# Antibody mutations at the surface of a plant proteinase inhibitor

The target is a proteinase inhibitor, or possibly one domain of it, from the Pentapetalae group of flowering plants. The site spans a glutamate-rich helix, valine-rich strands and neighboring loops that carry several basic residues.

Target sequence: MSCEGKTSWPELVGVEGEVAEETIERENPTVNVVVVKENAKGDTQFRCNRVRVRVNKNGIVTMTPQIG

Starting antibody Fv: VH: QVQLQESGPGLVKPSETLSLTCTVSGGSISELLQYWGWIRQPPGKGLEWIGSISYSGRAKYNPSLKSRVTISVDTSKNQFSLKMNSMTAADTAVYYCARLDLGYDPSGRFLEYLVFAYWGQGTLVTVSS VL: QSALTQPPSVSGAPGQRVAISCTGSSAILGNPENIHWYQQLPRTAPKLLIYGASNRPSGVPDRFSGSQSGTSASLVITGLQPEDEADYFCQSYDDNLKAWVFGTGTKVTVL

In silico complex, binder last:
């Protein structure tokens, strides 16, 4: 499966979730960002138009955001 | 229990700006992972999402309205607000504020829902000379 | 005009089954986690009825159920009661517009 544009943002781990969301949307306007709690169960689908941003209780990104 | 109450003028003249405020009680507008929205409903018609704003002030807008809408938050008053420029008769509607909950899934399944969980009672805004 | 289409009205006698369709493109109905239903009783604000296409919040009777298939979502009310007379709206997120969209609404009448 081939997705358009940038697909991974390892540099955003430790960044505030809203800042990460804004950065991802600017760098790849084809995706929709979904902010989720870090321990949330996601579906098993792969979607080229979705980037999950997992945040802790302080709203800080805890895992590399990536298309999926 | 969180409660939302809209306030503002019920009558606005054509071409003028609507200004509405939503007062939040029973919870804090600064809560992380919660968003605050405005929705409207013309009499006898359906619902239209206007926009939403996060606790930190980042707003998103319906593209059809974006050019004339501003949503803002005032954490010191536990309020968020809607301004809509250039009002016309087509903008006559009941305006609702709402809280959008991220991760609304008490069962622990598919935990990525963003859901309009709590609504204010609504306020009618009539645009008339 | 709304990208989510519902029948304007449906009706049934008490105890019967009614179904409300919500149709649109795959860009708006392809992600079941975004598909929600609201009940709006006369002169009141909408109330969440179904979330994520098929889940009931606490306090919603099990005679309300939701499902999704392809470019269509459905709300079913079994055992129809007089208090179910209301307007019902589907909602989803349009991936192309990047906007929340509500359906055109369906009035349920209990005969």
């Amino acid at each position: 499966m081939s997705c358009e544009g940038k697909t991974s943002w390892p540099e955003l781990v430790g960044v505030e979730g809203e800042v990460a969301e804004e950065t991802i949307e600017r760098e790849n306007p084809t995706v929709n960002v979904v902010v989720v709690k870090e321990n949330a169960k996601g579906d098993t689908q792969f979607r080229c138009n979705r980037v999950r941003v997992r945040v802790n209780k302080n709203g800080i990104v805890t895992m590399t955001p990536q298309i999926g | 229990q969180v409660q939302l109450q809209e306030s503002g003028p019920g009558l606005v003249k054509p071409s003028e700006t609507l200004s509405l405020t939503c007062t939040v009680s029973g919870g804090s507008i600064s809560e992380l992972l919660q968003y605050w929205g405005w929705i409207r409903q013309p009499p006898g018609k359906g619902l239209e999402w206007i926009g939403s704003i996060s606790y930190s002030g980042r707003a998103k807008y319906n593209p059809s309205l974006k050019s004339r809408v501003t949503i803002s938050v005032d954490t010191s008053k536990n309020q968020f607000s809607l301004k809509m420029n250039s009002m016309t008769a087509a903008d006559t509607a009941v305006y609702y504020c709402a809280r959008l909950d991220l991760g609304y899934d008490p069962s622990g399944r598919f935990l990525e829902y963003l859901v309009f969980a709590y609504w204010g009672q609504g306020t009618l805004v009539t645009v008339s000379s | 005009q709304s990208a989510l289409t519902q029948p304007p009205s449906v009706s049934g006698a008490p105890g019967q089954r009614v179904a409300i369709s919500c149709t649109g493109s795959s860009a708006i109905l392809g992600n079941p986690e975004n598909i929600h239903w609201y009940q709006q009783l006369p002169r009141t604000a909408p109330k969440l009825l179904i979330y994520g296409a098929s889940n009931r919040p606490s306090g919603v009777p099990d005679r309300f159920s939701g499902s999704q298939s392809g470019t269509s979502a459905s709300l079913v009310i079994t055992g129809l009661q007089p208090e179910d007379e209301a307007d019902y709206f589907c909602q989803s997120y349009d991936d192309n517009l990047k906007a929340w969209v509500f359906g055109t609404g369906t009035k349920v009448t209990v005969l």

Antibody residues carry H: (heavy) or L: (light) and are numbered sequentially along each chain; unprefixed residues belong to the target. All structures and effects described here are computed predictions for the interface, not measurements. Each design is made from, and compared with, the best so far, called the incumbent.

## Heavy-chain contacts with the helix and strands

H:K60H replaces a CDR-H2 lysine that forms salt bridges with E21 and E25. The design is predicted to bind more weakly, and its placement is uncertain. Histidine, shorter and mostly neutral, probably cannot sustain that pairing.

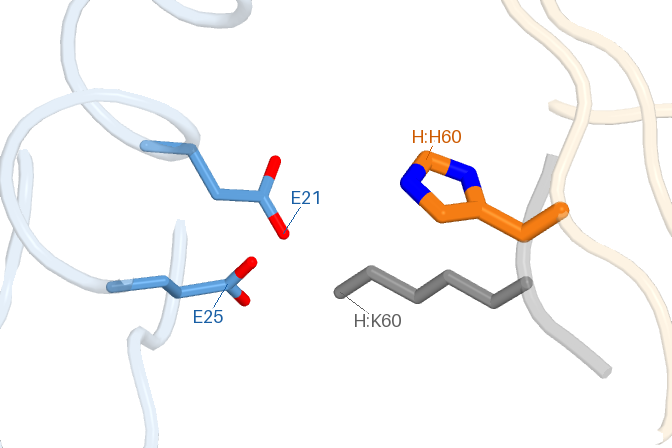
H:K60H near E21 and E25, with the old side chain gray, the new one orange and target residues blue. Here and below, any dashes link polar atoms that lie close in one sampled model; some don't hold up in repeat predictions, and the text doesn't count them.

H:L33V/Y55D changes a CDR-H1 leucine lying against K37 and V55 and a CDR-H2 tyrosine resting on E18. Predicted affinity is far lower, and no reliable arrangement emerges. Aspartate may repel E18 and valine may leave a gap, but their effects cannot be separated.

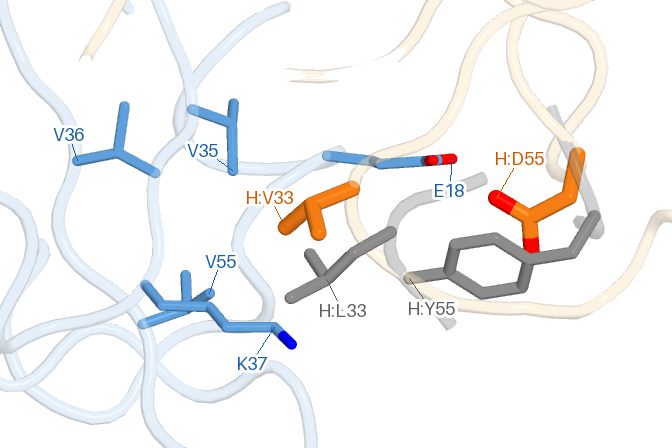
H:L33V/Y55D with E18, V35, K37 and V55.

H:R58T/L:Y93L exchanges an arginine paired with E21 and a CDR-L3 tyrosine that grazes N32. This is a poorer predicted binder, with contacts too uncertain to read. Losing a long side chain at the helix could be responsible, as could losing the ring.

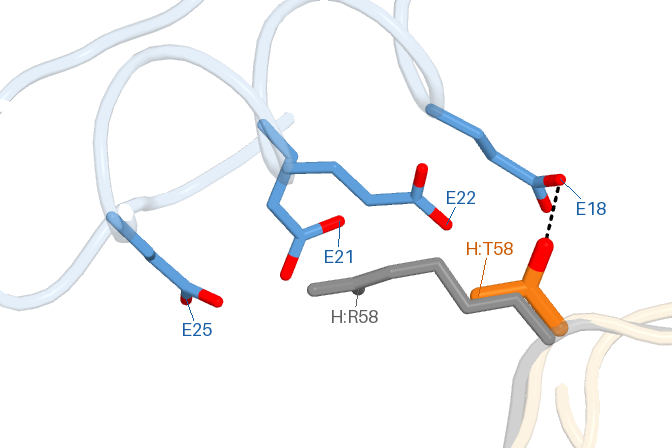
H:R58T beside E18, E21, E22 and E25.

H:L33I/L:Y93G again alters the leucine against K37 and V55 and the tyrosine near N32. The pair is expected to reduce affinity, and the docking is again doubtful. Both β-branched replacements for H:L33 accompany losses, hinting that shape matters, though neither occurs alone. The starting antibody remains the incumbent.

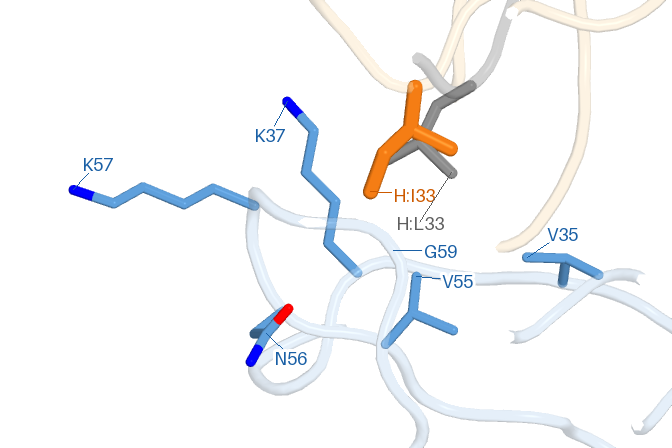
H:L33I among V35, K37, V55 and K57.

## CDR-H1 and CDR-H3

H:Y35S/F110G removes a ring that brushes E18 and V35 and another that sits against G42 and D43. Predicted affinity is about unchanged, so the incumbent stays. The antibody shifts: H:S35 has no lasting contact, H:G110 forms a backbone-to-backbone hydrogen bond with K41, and H:E112 meets A40 but loses its salt bridge to R52. The gains may offset the losses.

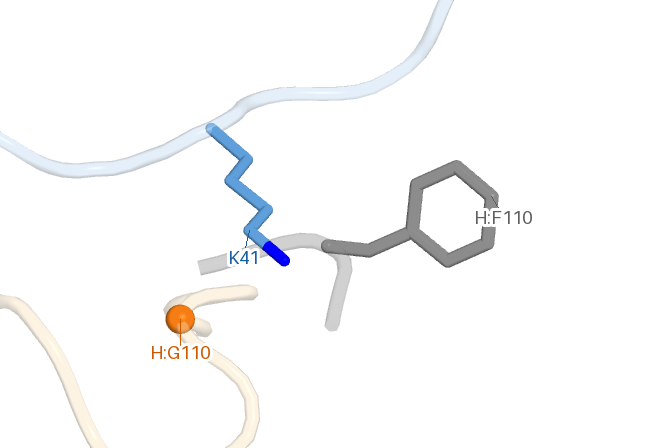
H:F110G near K41, with the old binder laid onto the new pose.

H:L32I/L102V changes leucines that contact K57 and N58, and V35 and V36, respectively. The design is predicted to bind more tightly and becomes the incumbent. H:I32 keeps K57, while H:V102 only skims the two valines. These lighter contacts do not explain the gain, and neither mutation can be credited alone.

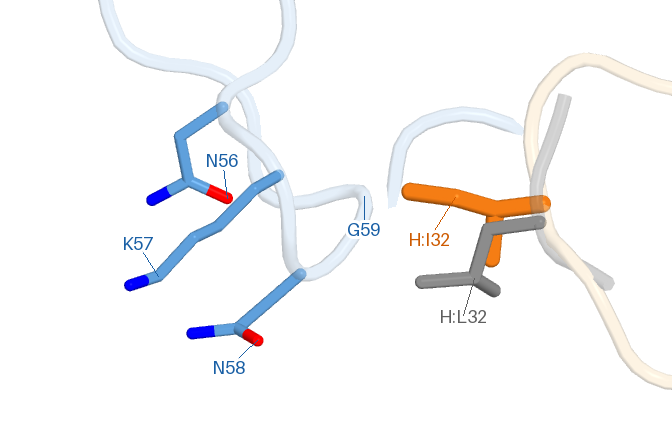
H:L32I beside N56, K57, N58 and G59.

## CDR-H2 and CDR-H1 around the helix

H:R58Y replaces an arginine that now lies along E21 and E22 and forms salt bridges with E21 and E25. Predicted binding holds level, and arginine is retained. Tyrosine covers E18, E21 and E22 and hydrogen-bonds to E25, so a large polar side chain can apparently substitute for the charge.

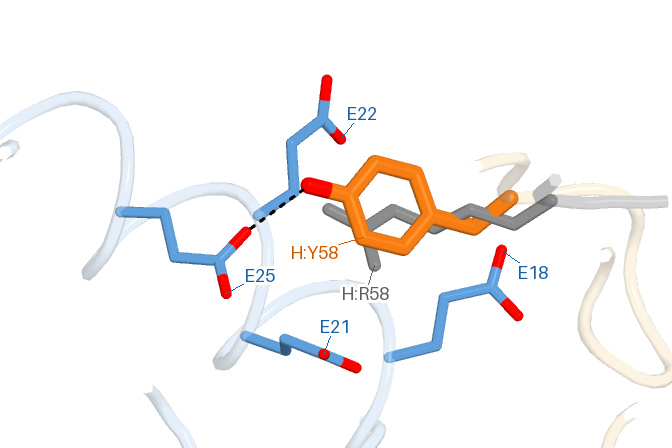
H:R58Y against E18, E21, E22 and E25.

H:Y35A trims the tyrosine in marginal contact with E18 and V35. It is predicted to impair binding and is dropped. Alanine makes no stable contact, and H:K60 loses its salt bridge to E25, although L:D95 gains a backbone hydrogen bond with N32. The ring may support the surrounding loops; its earlier removal, at no net cost, came with H:F110G and a shifted pose.

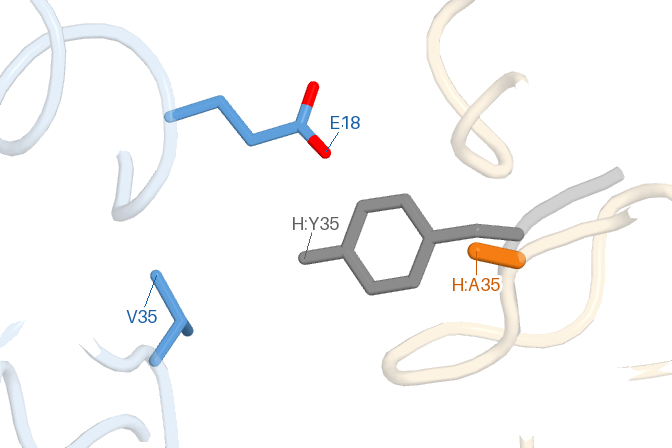
H:Y35A near E18 and V35.

H:S56R lengthens a serine that hydrogen-bonds to E18. Predicted affinity is higher, and this design takes over as incumbent. Arginine lies across E16 and E18 and forms a salt bridge with E16, probably exploiting a negative charge that serine cannot reach.

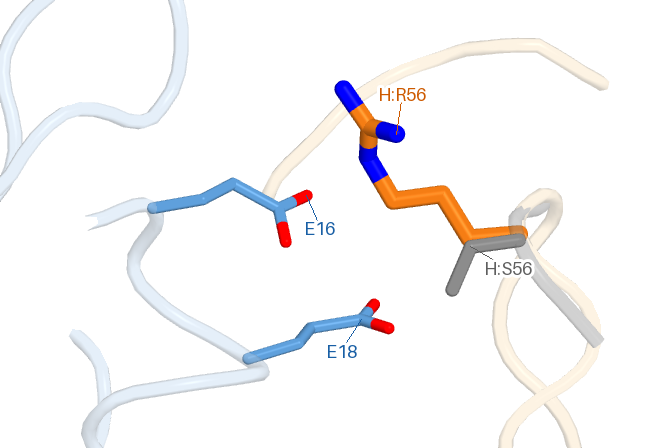
H:S56R with E16 and E18.

H:I32L restores leucine where isoleucine now touches K57 and G59. The reversion is an equally good predicted binder, or nearly so, and is not adopted. Leucine adds N58, while H:E112 loses contact with K41 and a salt bridge to R54. Either isomer seems to suit this loop.

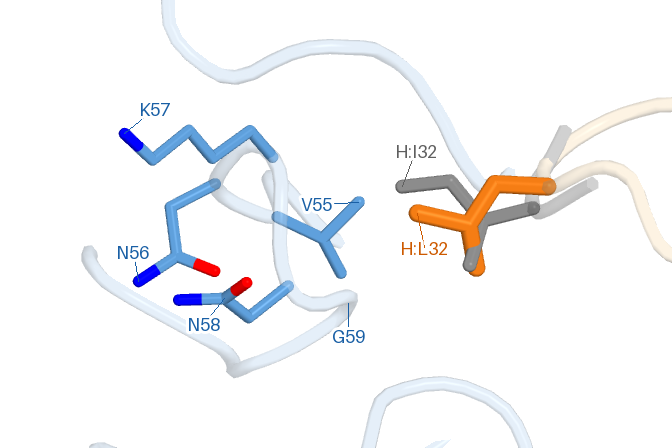
H:I32L beside K57, N58 and G59.

## The light chain and CDR-H3

L:N31Y/D95T changes a CDR-L1 asparagine against R47 and a CDR-L3 aspartate hydrogen-bonded to N32 and N49. Together they are expected to enhance affinity, and both are carried forward. L:Y31 rests on R47; L:T95 keeps the backbone hydrogen bond with N32 and nestles against it. H:F110 also takes over contacts with V36, K41 and G42 from H:E112. Better packing may explain the gain, but the two mutations' shares are unknown.

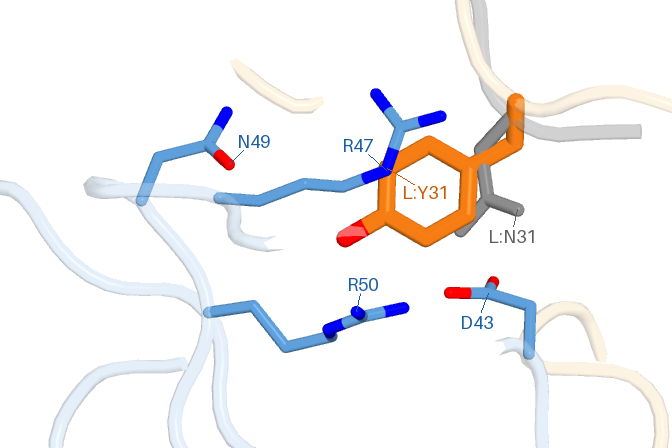
L:N31Y near D43, R47, N49 and R50.

L:Y31I replaces that tyrosine on R47. Predicted affinity barely moves, and tyrosine stays. Isoleucine leans on the same arginine, suggesting that an aromatic ring is not required.

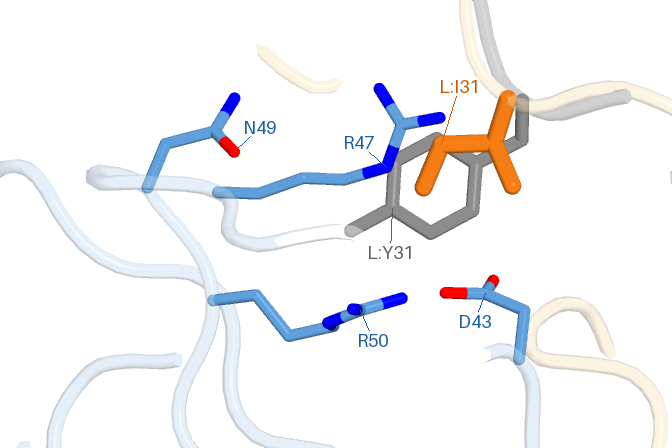
L:Y31I near D43, R47, N49 and R50.

H:V102I enlarges a valine that just reaches V35. The design is predicted to bind about as tightly, leaving the incumbent in place. Isoleucine contacts V36 instead, apparently trading one hydrophobic contact for another.

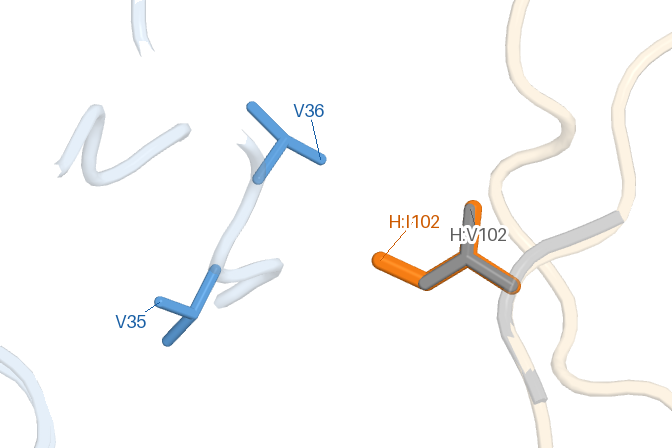
H:V102I next to V35 and V36.

## Charged positions in CDR-H2 and CDR-H1

H:R56T/R58D removes the arginines paired with E16 and with E21 and E25. Predicted affinity is lower, and both arginines stay. H:T56 hydrogen-bonds to E18, H:D58 sits near the like charges of E18 and E21, and L:P32 picks up Q45. Lost salt bridges and added repulsion probably both contribute.

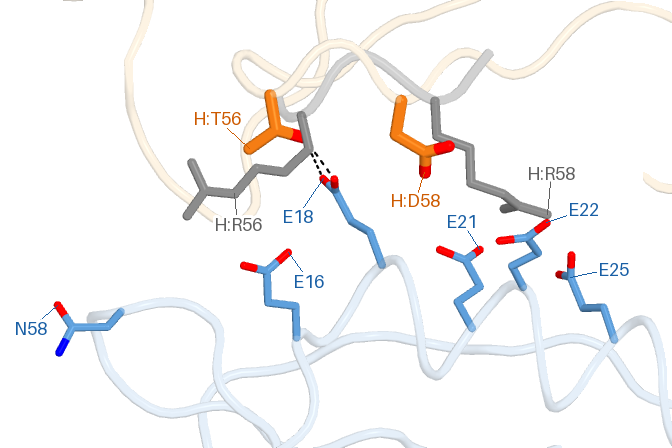
H:R56T/R58D facing E16, E18, E21, E22 and E25.

H:E31K reverses the charge of a CDR-H1 residue with no persistent target contact. It is predicted to improve binding and is kept. The lysine also stays clear of the target, and the only gain is H:I32 against G59, a contact seen in earlier models too. The contacts do not explain this result, though longer-range electrostatics might.

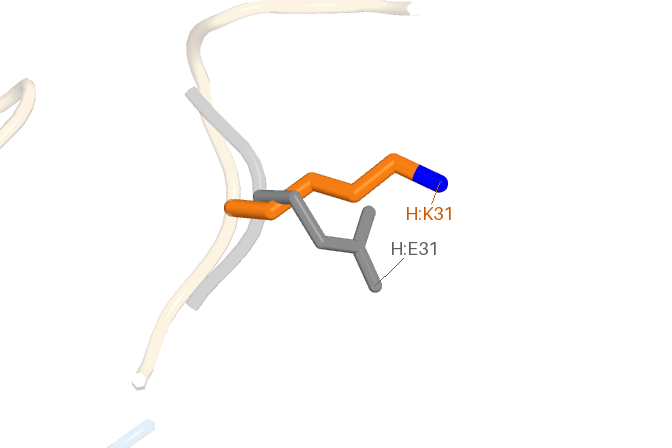
H:E31K, with no target residue close enough to be drawn.

## The resulting complex

The best design overall combines H:E31K/L32I/S56R/L102V with L:N31Y/D95T. It is predicted to bind far more tightly than the starting antibody, and its interface is modelled with confidence.

Final antibody Fv: VH: QVQLQESGPGLVKPSETLSLTCTVSGGSISKILQYWGWIRQPPGKGLEWIGSISYRGRAKYNPSLKSRVTISVDTSKNQFSLKMNSMTAADTAVYYCARLDVGYDPSGRFLEYLVFAYWGQGTLVTVSS VL: QSALTQPPSVSGAPGQRVAISCTGSSAILGYPENIHWYQQLPRTAPKLLIYGASNRPSGVPDRFSGSQSGTSASLVITGLQPEDEADYFCQSYDTNLKAWVFGTGTKVTVL

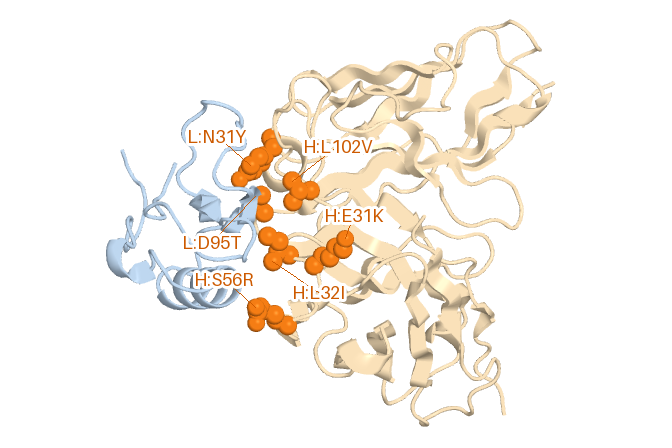
The whole final complex, with the target pale blue, the antibody pale orange and side chains that differ from the start as orange spheres.

## What the predictions favor

The clearest preference is for long, positive side chains facing E16, E21 and E25: arginine at H:56, lysine at H:60, and arginine at H:58, where tyrosine also serves. H:S54 adds a hydrogen bond to E18. The models disfavor histidine at H:60 and, on evidence from paired mutations, aspartate at H:55 or H:58.

The strands and adjoining loops take hydrophobic side chains: leucine at H:33, isoleucine or leucine at H:32, and valine or isoleucine at H:102. H:F110 covers the loop around K41, although a design lacking it holds level. H:E112 supplies a negative partner for R50 and R52, but is never mutated.

On the light chain, the predictions favor tyrosine or isoleucine at L:31 against R47, with L:T95, L:Y93 and L:K98 around N32. They also favor lysine over glutamate at H:31, outside the contact surface. Trimming a tyrosine because its contact looks marginal is best avoided: H:Y35A lowers predicted affinity, as do both designs that replace L:Y93.